# Substitutions Across a Nanobody Interface with an Archaeal Winged Helix-Turn-Helix Regulator

A phenylalanine on a β-strand was the landmark of this site: an aromatic side chain that the binder met from several directions at once. It belonged to a winged helix-turn-helix transcriptional regulator from Nitrosopumilus sp., a member of a fold family best known for binding DNA. The binder was a nanobody. Every structure and every outcome described here was computed; nothing was measured.

Target sequence: MALVCYHGEIPHKINQERANSILKTVLDLNRRKIIFCIKNEPKTISQISEETGLSISSVYRKIRKLDEKKLLFLSGNINLHKKREFRYKSKIRKVVVVFDKNSIDVKIYSN

Starting binder sequence: QVQLVESGGGLVQAGGSLRLSCAASGYTSEVFVMGWFRQAPGKEREGVAAMGERSSNGLYADSVKGRFTISRDKGKNTVYLQMDSLKPEDTATYYCAADRMHNFDPDSAHWGQGTQVTVSS

This is the structural model for those sequences.
């Protein structure tokens, strides 16, 4: 089984546990909605809720889980005077899974 | 219901280093973002660094970028601030902060008691 993560054009081997964690994430309908929402640009919890139709509390729980799995980039400003919310962007850009000849190959492309 | 306890402050010469710690207890399931703020006498409290629960990166104020590093410990709900290349301008009371969803909203965020950092020339 080939388990590879790409950073641009440079492949890196990943272990089975990491690959399975990412696969389970992208196969979950609601987590996938969030990943698609934040794949191309960072967004706030409120923006994600509005765009996905998921409740604020549901987005919050899923974002915490994605962060626990180290699948998010965090951005934003911590200055109290600007009251800016944190923004989240997916580390996952693309996942390719190939079932072929009694094997499974997983290629993960990062942002 | 969430309690934050800071430690690690003290007196240090310019160019020196300190490491601050903050342990969260109580209903820690409501702690998502954690961070550090500081306040010098006669000045407003300002943000220093913040991170999510296990984010791959921290957020930093421009004045501390490259010198300070925020990190979090899995399982202890503890956030750290490694402060290197300290300057007299870094002298302040440092406060740990935690928030559920928003970037340290004054009405919803939890704050520690503060720890003093003094940098002498």
């Amino acid at each position: 089984m080939a388990l590879v993560c790409y950073h641009g054009e440079i492949p890196h081997k990943i272990n089975q546990e990491r690959a399975n964690s990412i696969l389970k994430t992208v196969l979950d309908l609601n987590r996938r909605k969030i990943i698609f929402c934040i794949k191309n640009e960072p967004k706030t919890i409120s923006q994600i809720s509005e765009e996905t139709g998921l409740s604020i509390s549901s987005v919050y729980r899923k974002i915490r889980k994605l962060d626990e799995k180290k699948l998010l980039f965090l951005s934003g400003n911590i200055n109290l005077h600007k009251k800016r919310e944190f923004r989240y962007k997916s580390k996952i850009r693309k996942v390719v899974v190939v079932f072929d000849k009694n094997s499974i190959d997983v290629k993960i492309y990062s942002n | 219901q969430v309690q934050l306890v800071e430690s690690g402050g003290g007196l240090v010469q310019a160019g020196g280093s300190l490491r601050l710690s903050c342990a969260a207890s109580g209903y820690t399931s409501e702690v998502f973002v954690m961070g550090w703020f500081r306040q010098a006498p006669g000045k407003e409290r300002e943000g220093v660094a913040a991170m999510g629960e296990r984010s791959s990166n921290g957020l930093y104020a421009d004045s501390v970028k490259g010198r300070f590093t925020i990190s979090r410990d899995k399982g202890k709900n503890t956030v750290y601030l490694q402060m290197d290349s300290l300057k007299p301008e870094d002298t302040a009371t440092y406060y740990c902060a935690a928030d559920r969803m928003h970037n340290f909203d004054p009405d919803s965020a939890h704050w520690g008691q503060g720890t003093q950092v003094t940098v002498s020339s």

Residues are numbered sequentially along each chain as shown. The phenylalanine was target Phe86, and in the starting design it was touched by binder residues Val33, Ala50, Leu59 and Phe104. Around it lay two different surroundings. On one side were the apolar target residues Leu74, Ile78 and Leu80. On the other was a charged helix carrying Arg64, Asp67 and Glu68, with Lys70 just beyond. The binder's second complementarity-determining loop, CDR2, spanned both. Each design below altered the template, meaning the best design so far, and replaced it only if it was predicted to bind better.

## 1. Leu59 to Ser

Against the target, the substitution of binder Leu59 to Ser was predicted to make for a worse binder. Leu59, in CDR2, had packed against target Leu74, Ser75, Gly76, Ile78 and Phe86. With Ser59 the model gave no reliable placement, so no replacement contacts could be read. A likely reason is that serine is too small and polar to fill a largely apolar site. The template kept Leu59.

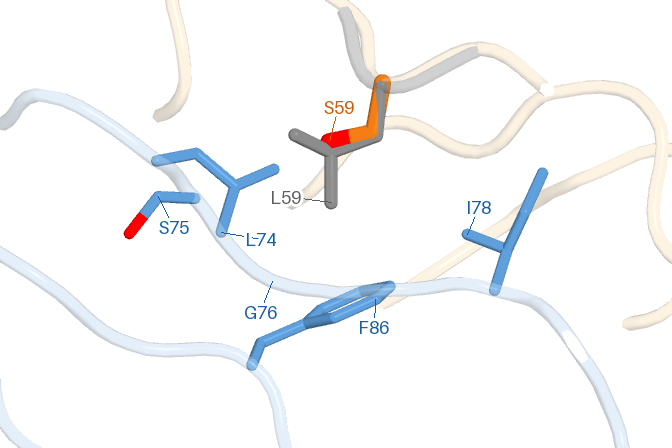
Binder Leu59 to Ser, with the old side chain in gray, the new one in orange and target residues Leu74, Ser75, Gly76, Ile78 and Phe86 in blue; the variant is laid onto the earlier design's pose. Dashes in these pictures mark polar contacts in a single prediction; the text goes by what most predictions agree on, which may be fewer bonds.

## 2. Asn57 to Arg

The Asn57 to Arg variant was dropped, since it was predicted to bind the target worse. Asn57, also in CDR2, had used its side chain to hydrogen-bond the backbone of target Leu74, and had packed against that residue too. No dependable pose emerged for Arg57. Arginine is longer and charged, and probably could not take asparagine's place beside a leucine. The template was again unchanged.

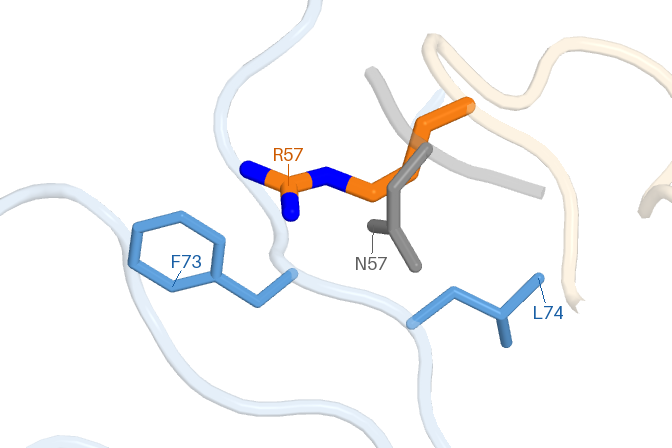
Binder Asn57 to Arg beside target residues Phe73 and Leu74.

## 3. Leu59 to Tyr

Compared with the template, Leu59 to Tyr in the binder was predicted to produce looser binding. This design returned to the CDR2 position that lay against target Leu74, Ile78 and Phe86, now with a large aromatic side chain. As with serine, the contacts of the new residue could not be modelled with confidence. Tyrosine's extra size and its hydroxyl group may both have suited the space poorly. Leu59 stayed.

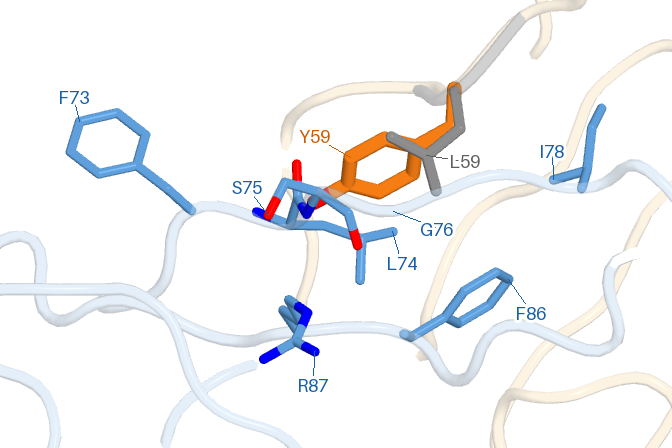
Binder Leu59 to Tyr near target residues Phe73, Leu74, Ser75, Gly76, Ile78, Phe86 and Arg87, with the variant laid onto the earlier design's pose.

## 4. Arg54 to Ser

Against the target, Arg54 to Ser was predicted to make for a better binder. Arg54, in CDR2, had packed against target Glu68 but had also placed its positive charge close to target Lys70. Its backbone hydrogen bond to target Asp67 survived in Ser54. The packing on Glu68 was lost, as was a contact between binder Asn103 and target Glu85. Relief from the like charge near Lys70 is a plausible explanation. Ser54 was carried forward into the template.

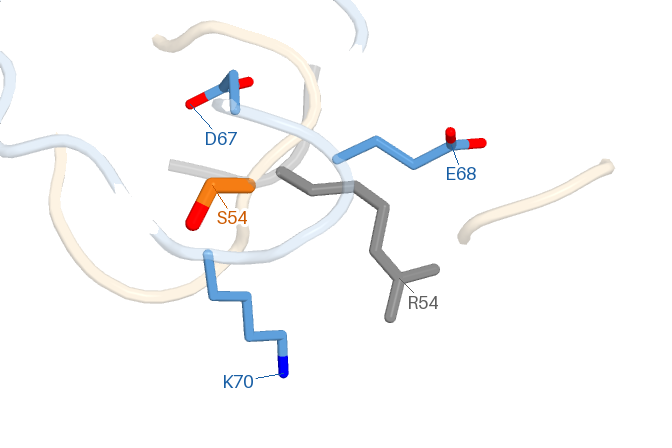
Binder Arg54 to Ser near target residues Asp67, Glu68 and Lys70.

## 5. Gly52 to Leu

The Gly52 to Leu variant was kept, because it was predicted to bind the target better. Gly52, in CDR2, had made only marginal contact with target Asp67 and Leu74. Leu52 packed against both and reached target Tyr88 as well. The backbone of binder Ser55 also hydrogen-bonded Asp67 in this model. The gain probably came from putting an apolar side chain where glycine had offered none. Leu52 joined Ser54 in the template.

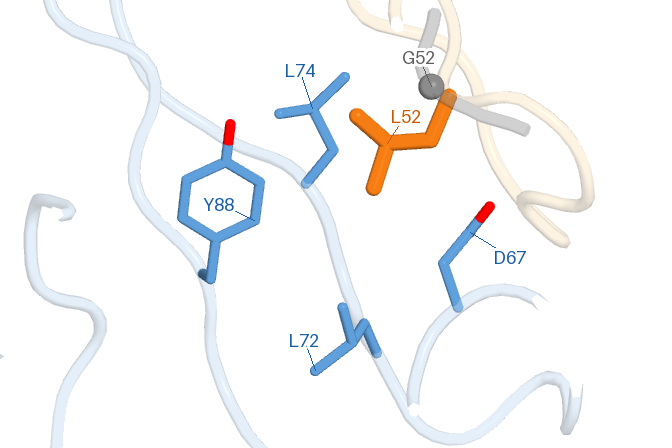
Binder Gly52 to Leu near target residues Asp67, Leu72, Leu74 and Tyr88.

## 6. Glu30 to Gly, His102 to Pro and Asn103 to Glu

Compared with the template, these three substitutions together were predicted to produce tighter binding. In CDR1, position 30 only grazed target Arg64 both before and after. In CDR3, His102 had made no lasting contact, whereas Pro102 packed against target Tyr60 and hydrogen-bonded Tyr88 through its backbone. Asn103 had made a backbone hydrogen bond to target Arg84; Glu103 packed against Phe86 instead.

Elsewhere, binder Phe37 and Phe104 both gained contact with target Ile78, while Val31 lost its backbone hydrogen bond to Arg64. The added apolar contact may explain the improvement, but no single substitution can be credited. All three were carried forward.

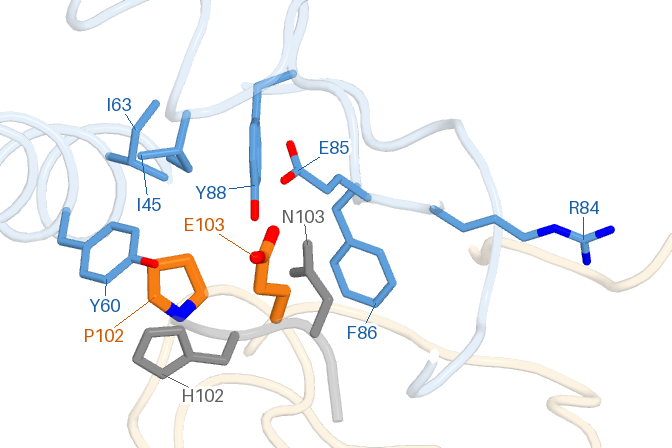
Binder His102 to Pro and Asn103 to Glu near target residues Ile45, Tyr60, Ile63, Arg84, Glu85, Phe86 and Tyr88.

## 7. Met101 to Asn

Against the target, Met101 to Asn was predicted to make for a worse binder. Met101, in CDR3, had packed against target Tyr60, and Asn101 still did. The surroundings changed more: binder Glu103 hydrogen-bonded Tyr60 but left Phe86, Pro106 met target Arg84, and both Ala50 and Phe104 lost contact with Ile78. Polar asparagine was probably a weaker partner for an aromatic ring than methionine. Met101 was retained.

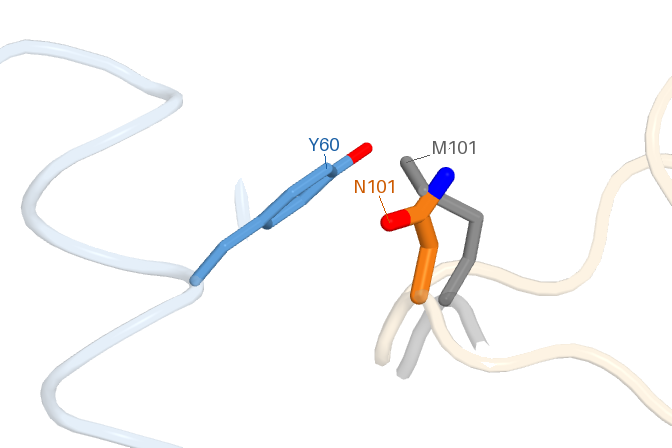
Binder Met101 to Asn beside target residue Tyr60.

## 8. Ser55 to Gln

The Ser55 to Gln variant was set aside, as it was predicted to bind the target worse. Ser55, in CDR2, had hydrogen-bonded target Asp67 through its backbone. Gln55 held no steady contact with the target, and the side-chain hydrogen bond from binder Asn57 to the backbone of Leu74 disappeared too. The larger side chain may have been hard to accommodate so close to the target. The template kept Ser55.

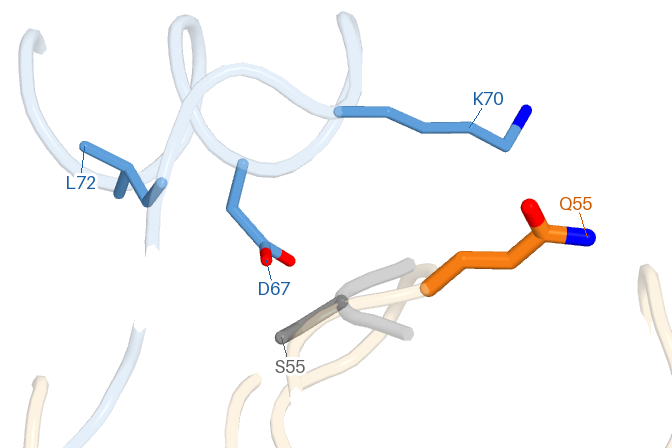
Binder Ser55 to Gln near target residues Asp67, Lys70 and Leu72.

## 9. Glu53 to His and Ser56 to Trp

Compared with the template, this pair of CDR2 substitutions was predicted to produce roughly equivalent binding. Glu53 had made a backbone hydrogen bond to target Asp67, and Ser56 a hydrogen bond to target Lys91. Neither His53 nor Trp56 held a lasting contact, but binder Ser55 gained a hydrogen bond to Asp67. That gain may have offset the losses, though the separate effects of the two substitutions remain unknown. Neither was adopted.

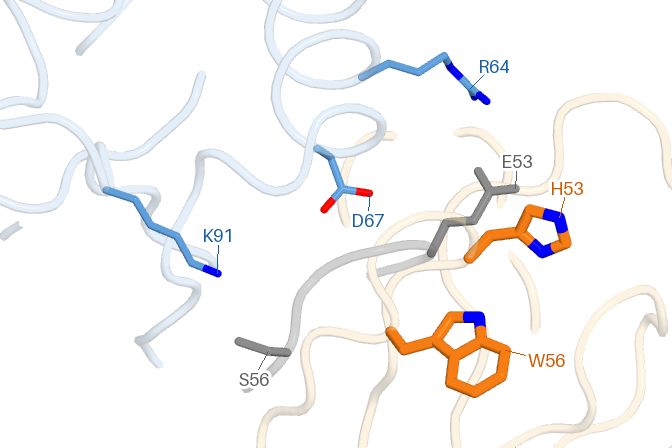
Binder Glu53 to His and Ser56 to Trp near target residues Arg64, Asp67 and Lys91.

## 10. Ser54 to Trp

Against the target, Ser54 to Trp was predicted to make for a much worse binder. Ser54 had packed against target Asp67 and hydrogen-bonded it through its backbone. Trp54 packed against Tyr60, Arg64 and Asp67, yet the whole binder shifted in the model. Binder Leu52 reached Phe86 and Ser55 hydrogen-bonded Asp67, but Phe32 lost Arg64 and Asp67, and Phe37 lost Ile78. Tryptophan's bulk probably could not be absorbed without disturbing its neighbors. Ser54 stayed.

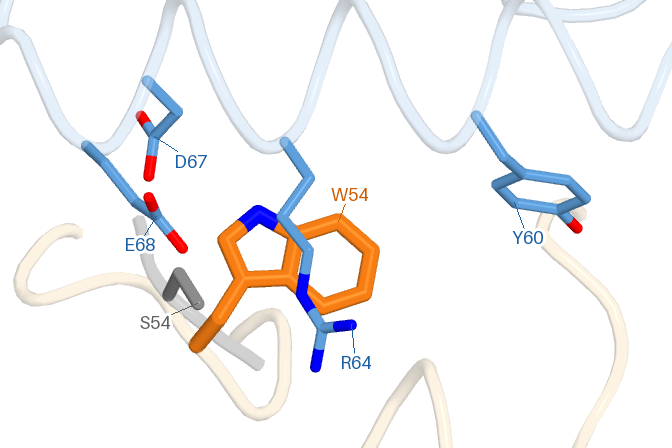
Binder Ser54 to Trp near target residues Tyr60, Arg64, Asp67 and Glu68, with the old binder laid onto the new pose.

## 11. Ala50 to Met, Ser54 to Arg and Leu59 to Phe

The variant carrying these three CDR2 substitutions was dropped, since it was predicted to bind the target far worse. Ala50 had packed against target Ile78 and Phe86, Ser54 had contacted Asp67, and Leu59 had covered the apolar patch from Leu74 to Phe86. None of the three new side chains could be placed reliably. All were larger than those they replaced, which may have overfilled the interface, but the damage cannot be divided among them. The template was unchanged.

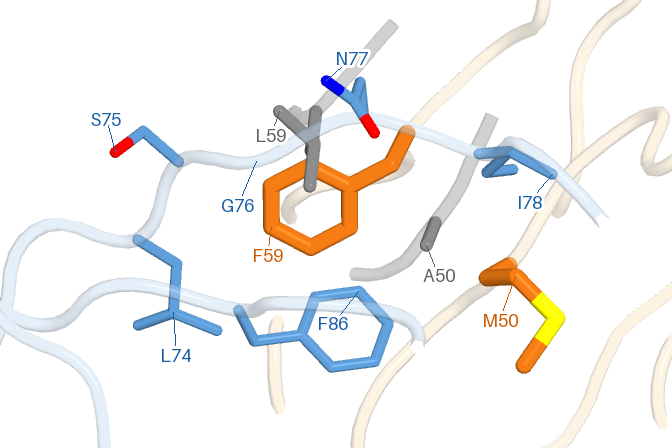
Binder Ala50 to Met and Leu59 to Phe near target residues Leu74, Ser75, Gly76, Asn77, Ile78 and Phe86.

## 12. Glu53 to Met, Leu59 to Ile and Phe104 to Leu

Compared with the template, these three substitutions were predicted to produce far looser binding. In CDR2, Met53 lost the backbone hydrogen bond to target Asp67 that Glu53 had made, while Ile59 kept most of Leu59's contacts, missing only Gly76. In CDR3, Phe104 had packed against Ile78 and Phe86, but Leu104 merely grazed Arg84 and Phe86.

Binder Phe37 also lost Ile78, and Ser54 and Ser55 lost their backbone hydrogen bonds to Asp67. The smaller, non-aromatic side chain at 104 may have contributed, although the combination does not isolate it. None of the three was carried forward.

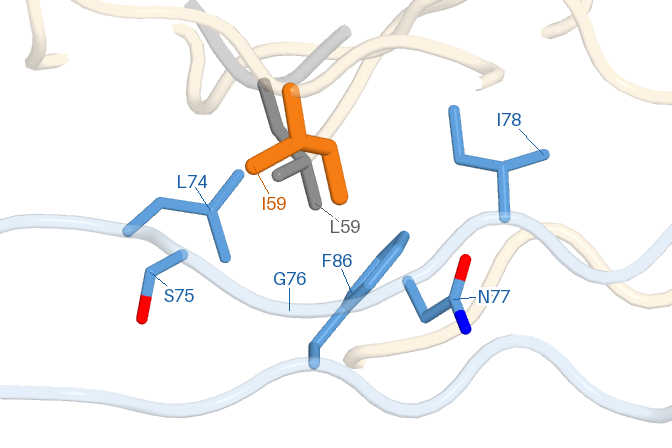
Binder Leu59 to Ile near target residues Leu74, Ser75, Gly76, Asn77, Ile78 and Phe86.

## 13. Pro102 to Thr

Against the target, Pro102 to Thr was predicted to make for an essentially unchanged binder. Pro102, in CDR3, had packed against target Tyr60 and hydrogen-bonded Tyr88 through its backbone. Thr102 did both and also touched Ile45. Two modest-sized side chains could probably serve equally well here. With no gain predicted, the template kept Pro102.

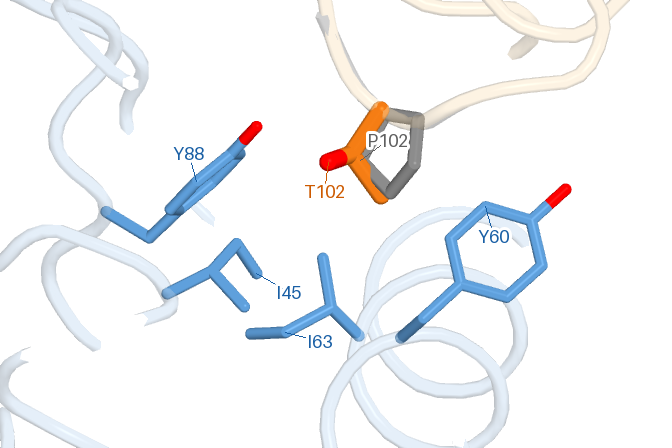
Binder Pro102 to Thr near target residues Ile45, Tyr60, Ile63 and Tyr88.

## 14. Val33 to Ile and Glu103 to Asp

The variant with both substitutions was predicted to bring no clear gain or loss. In CDR1, Ile33 packed against target Phe86 just as Val33 had. In CDR3, Glu103 had packed against Phe86; Asp103 instead met Ile45, Tyr60 and Arg84, with a hydrogen bond to Tyr60 and a salt bridge to Arg84. Binder Ala50 and Phe104 both lost Ile78. The new polar contacts may have balanced the lost apolar ones. Val33 and Glu103 remained.

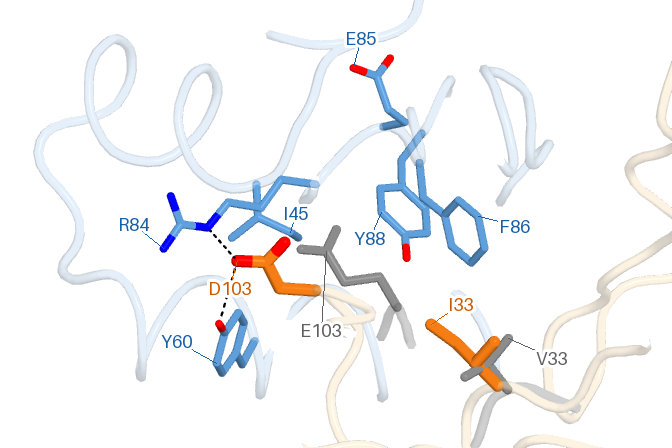
Binder Val33 to Ile and Glu103 to Asp near target residues Ile45, Tyr60, Arg84, Glu85, Phe86 and Tyr88.

## 15. Ala50 to Ile

Compared with the template, Ala50 to Ile in the binder was predicted to produce far looser binding. Ile50, in CDR2, packed against target Ile78 and Phe86, just as Ala50 had. Its neighbors fared differently: Phe37 and Phe104 lost Ile78, and Glu103 lost Phe86. The bulkier side chain may have crowded these residues away from the target. Ala50 was retained.

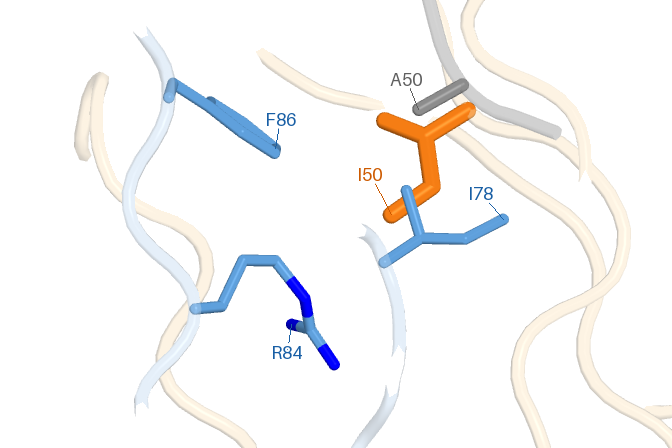
Binder Ala50 to Ile near target residues Ile78, Arg84 and Phe86.

## 16. Asn57 to Ser and Gly58 to Thr

Against the target, this pair of CDR2 substitutions was predicted to make for a better binder. Asn57 had hydrogen-bonded the backbone of target Leu74 through its side chain; Ser57 packed against Leu74 instead. Gly58 had made no steady contact, and Thr58 only grazed Leu74.

Binder Ser55 gained packing and a hydrogen bond to Asp67, and Leu59 gained Asn77. In exchange, Leu52 lost Tyr88 and Ser54 lost its contacts with Asp67. These mixed changes do not clearly explain the improvement, nor do they show which substitution mattered. Both entered the template.

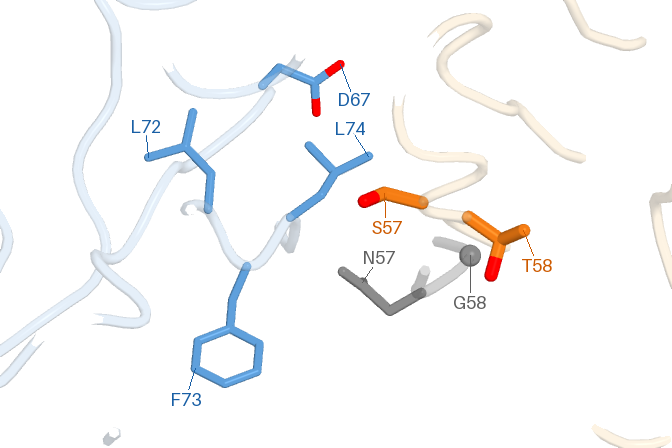
Binder Asn57 to Ser and Gly58 to Thr near target residues Asp67, Leu72, Phe73 and Leu74.

## The Final Design

The last template was the best design overall, and was predicted to bind far better than the starting one. It combined Gly30, Leu52, Ser54, Ser57, Thr58, Pro102 and Glu103. Confidence in its modelled interface was only moderate.

Final binder sequence: QVQLVESGGGLVQAGGSLRLSCAASGYTSGVFVMGWFRQAPGKEREGVAAMLESSSSTLYADSVKGRFTISRDKGKNTVYLQMDSLKPEDTATYYCAADRMPEFDPDSAHWGQGTQVTVSS

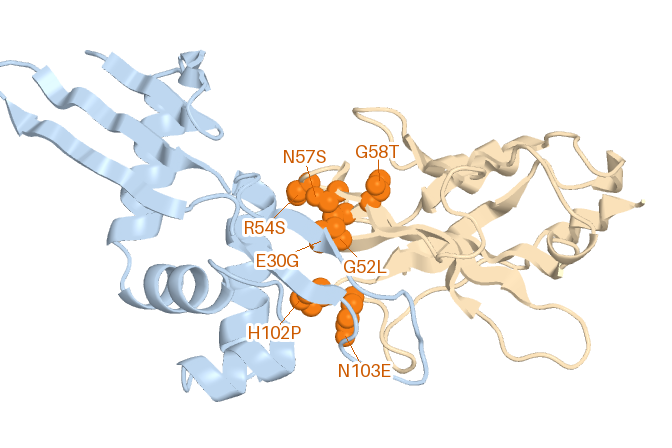
The whole final complex, with the target in pale blue, the binder in pale orange and the side chains that differ from the starting design as orange spheres.

## What This Target Wants from a Binder

The predictions favored an apolar core facing target Leu74, Ile78 and Phe86. Binder Leu59 was central to it: serine and tyrosine were each predicted to be worse, and phenylalanine and isoleucine appeared only in combinations that did badly. Position 50 favored small alanine, since isoleucine alone was strongly unfavorable. Phe104 seemed worth keeping, though its replacement was tested only alongside other changes. Leucine at 52 was a useful addition.

Near target Asp67 and Lys70, the predictions favored small, uncharged residues. Serine at 54 improved on arginine and far surpassed tryptophan, and serine at 55 was preferred to glutamine. At 57, arginine was unfavorable, while serine helped in company with Thr58.

In CDR3, methionine at 101 suited target Tyr60 better than asparagine did. Position 102 accepted proline or threonine, and 103 appeared to tolerate either acid, although aspartate was tried only together with Ile33.

What to avoid, on these predictions, is polarity at 59, added bulk at 50 or 54, and positive charge close to Lys70.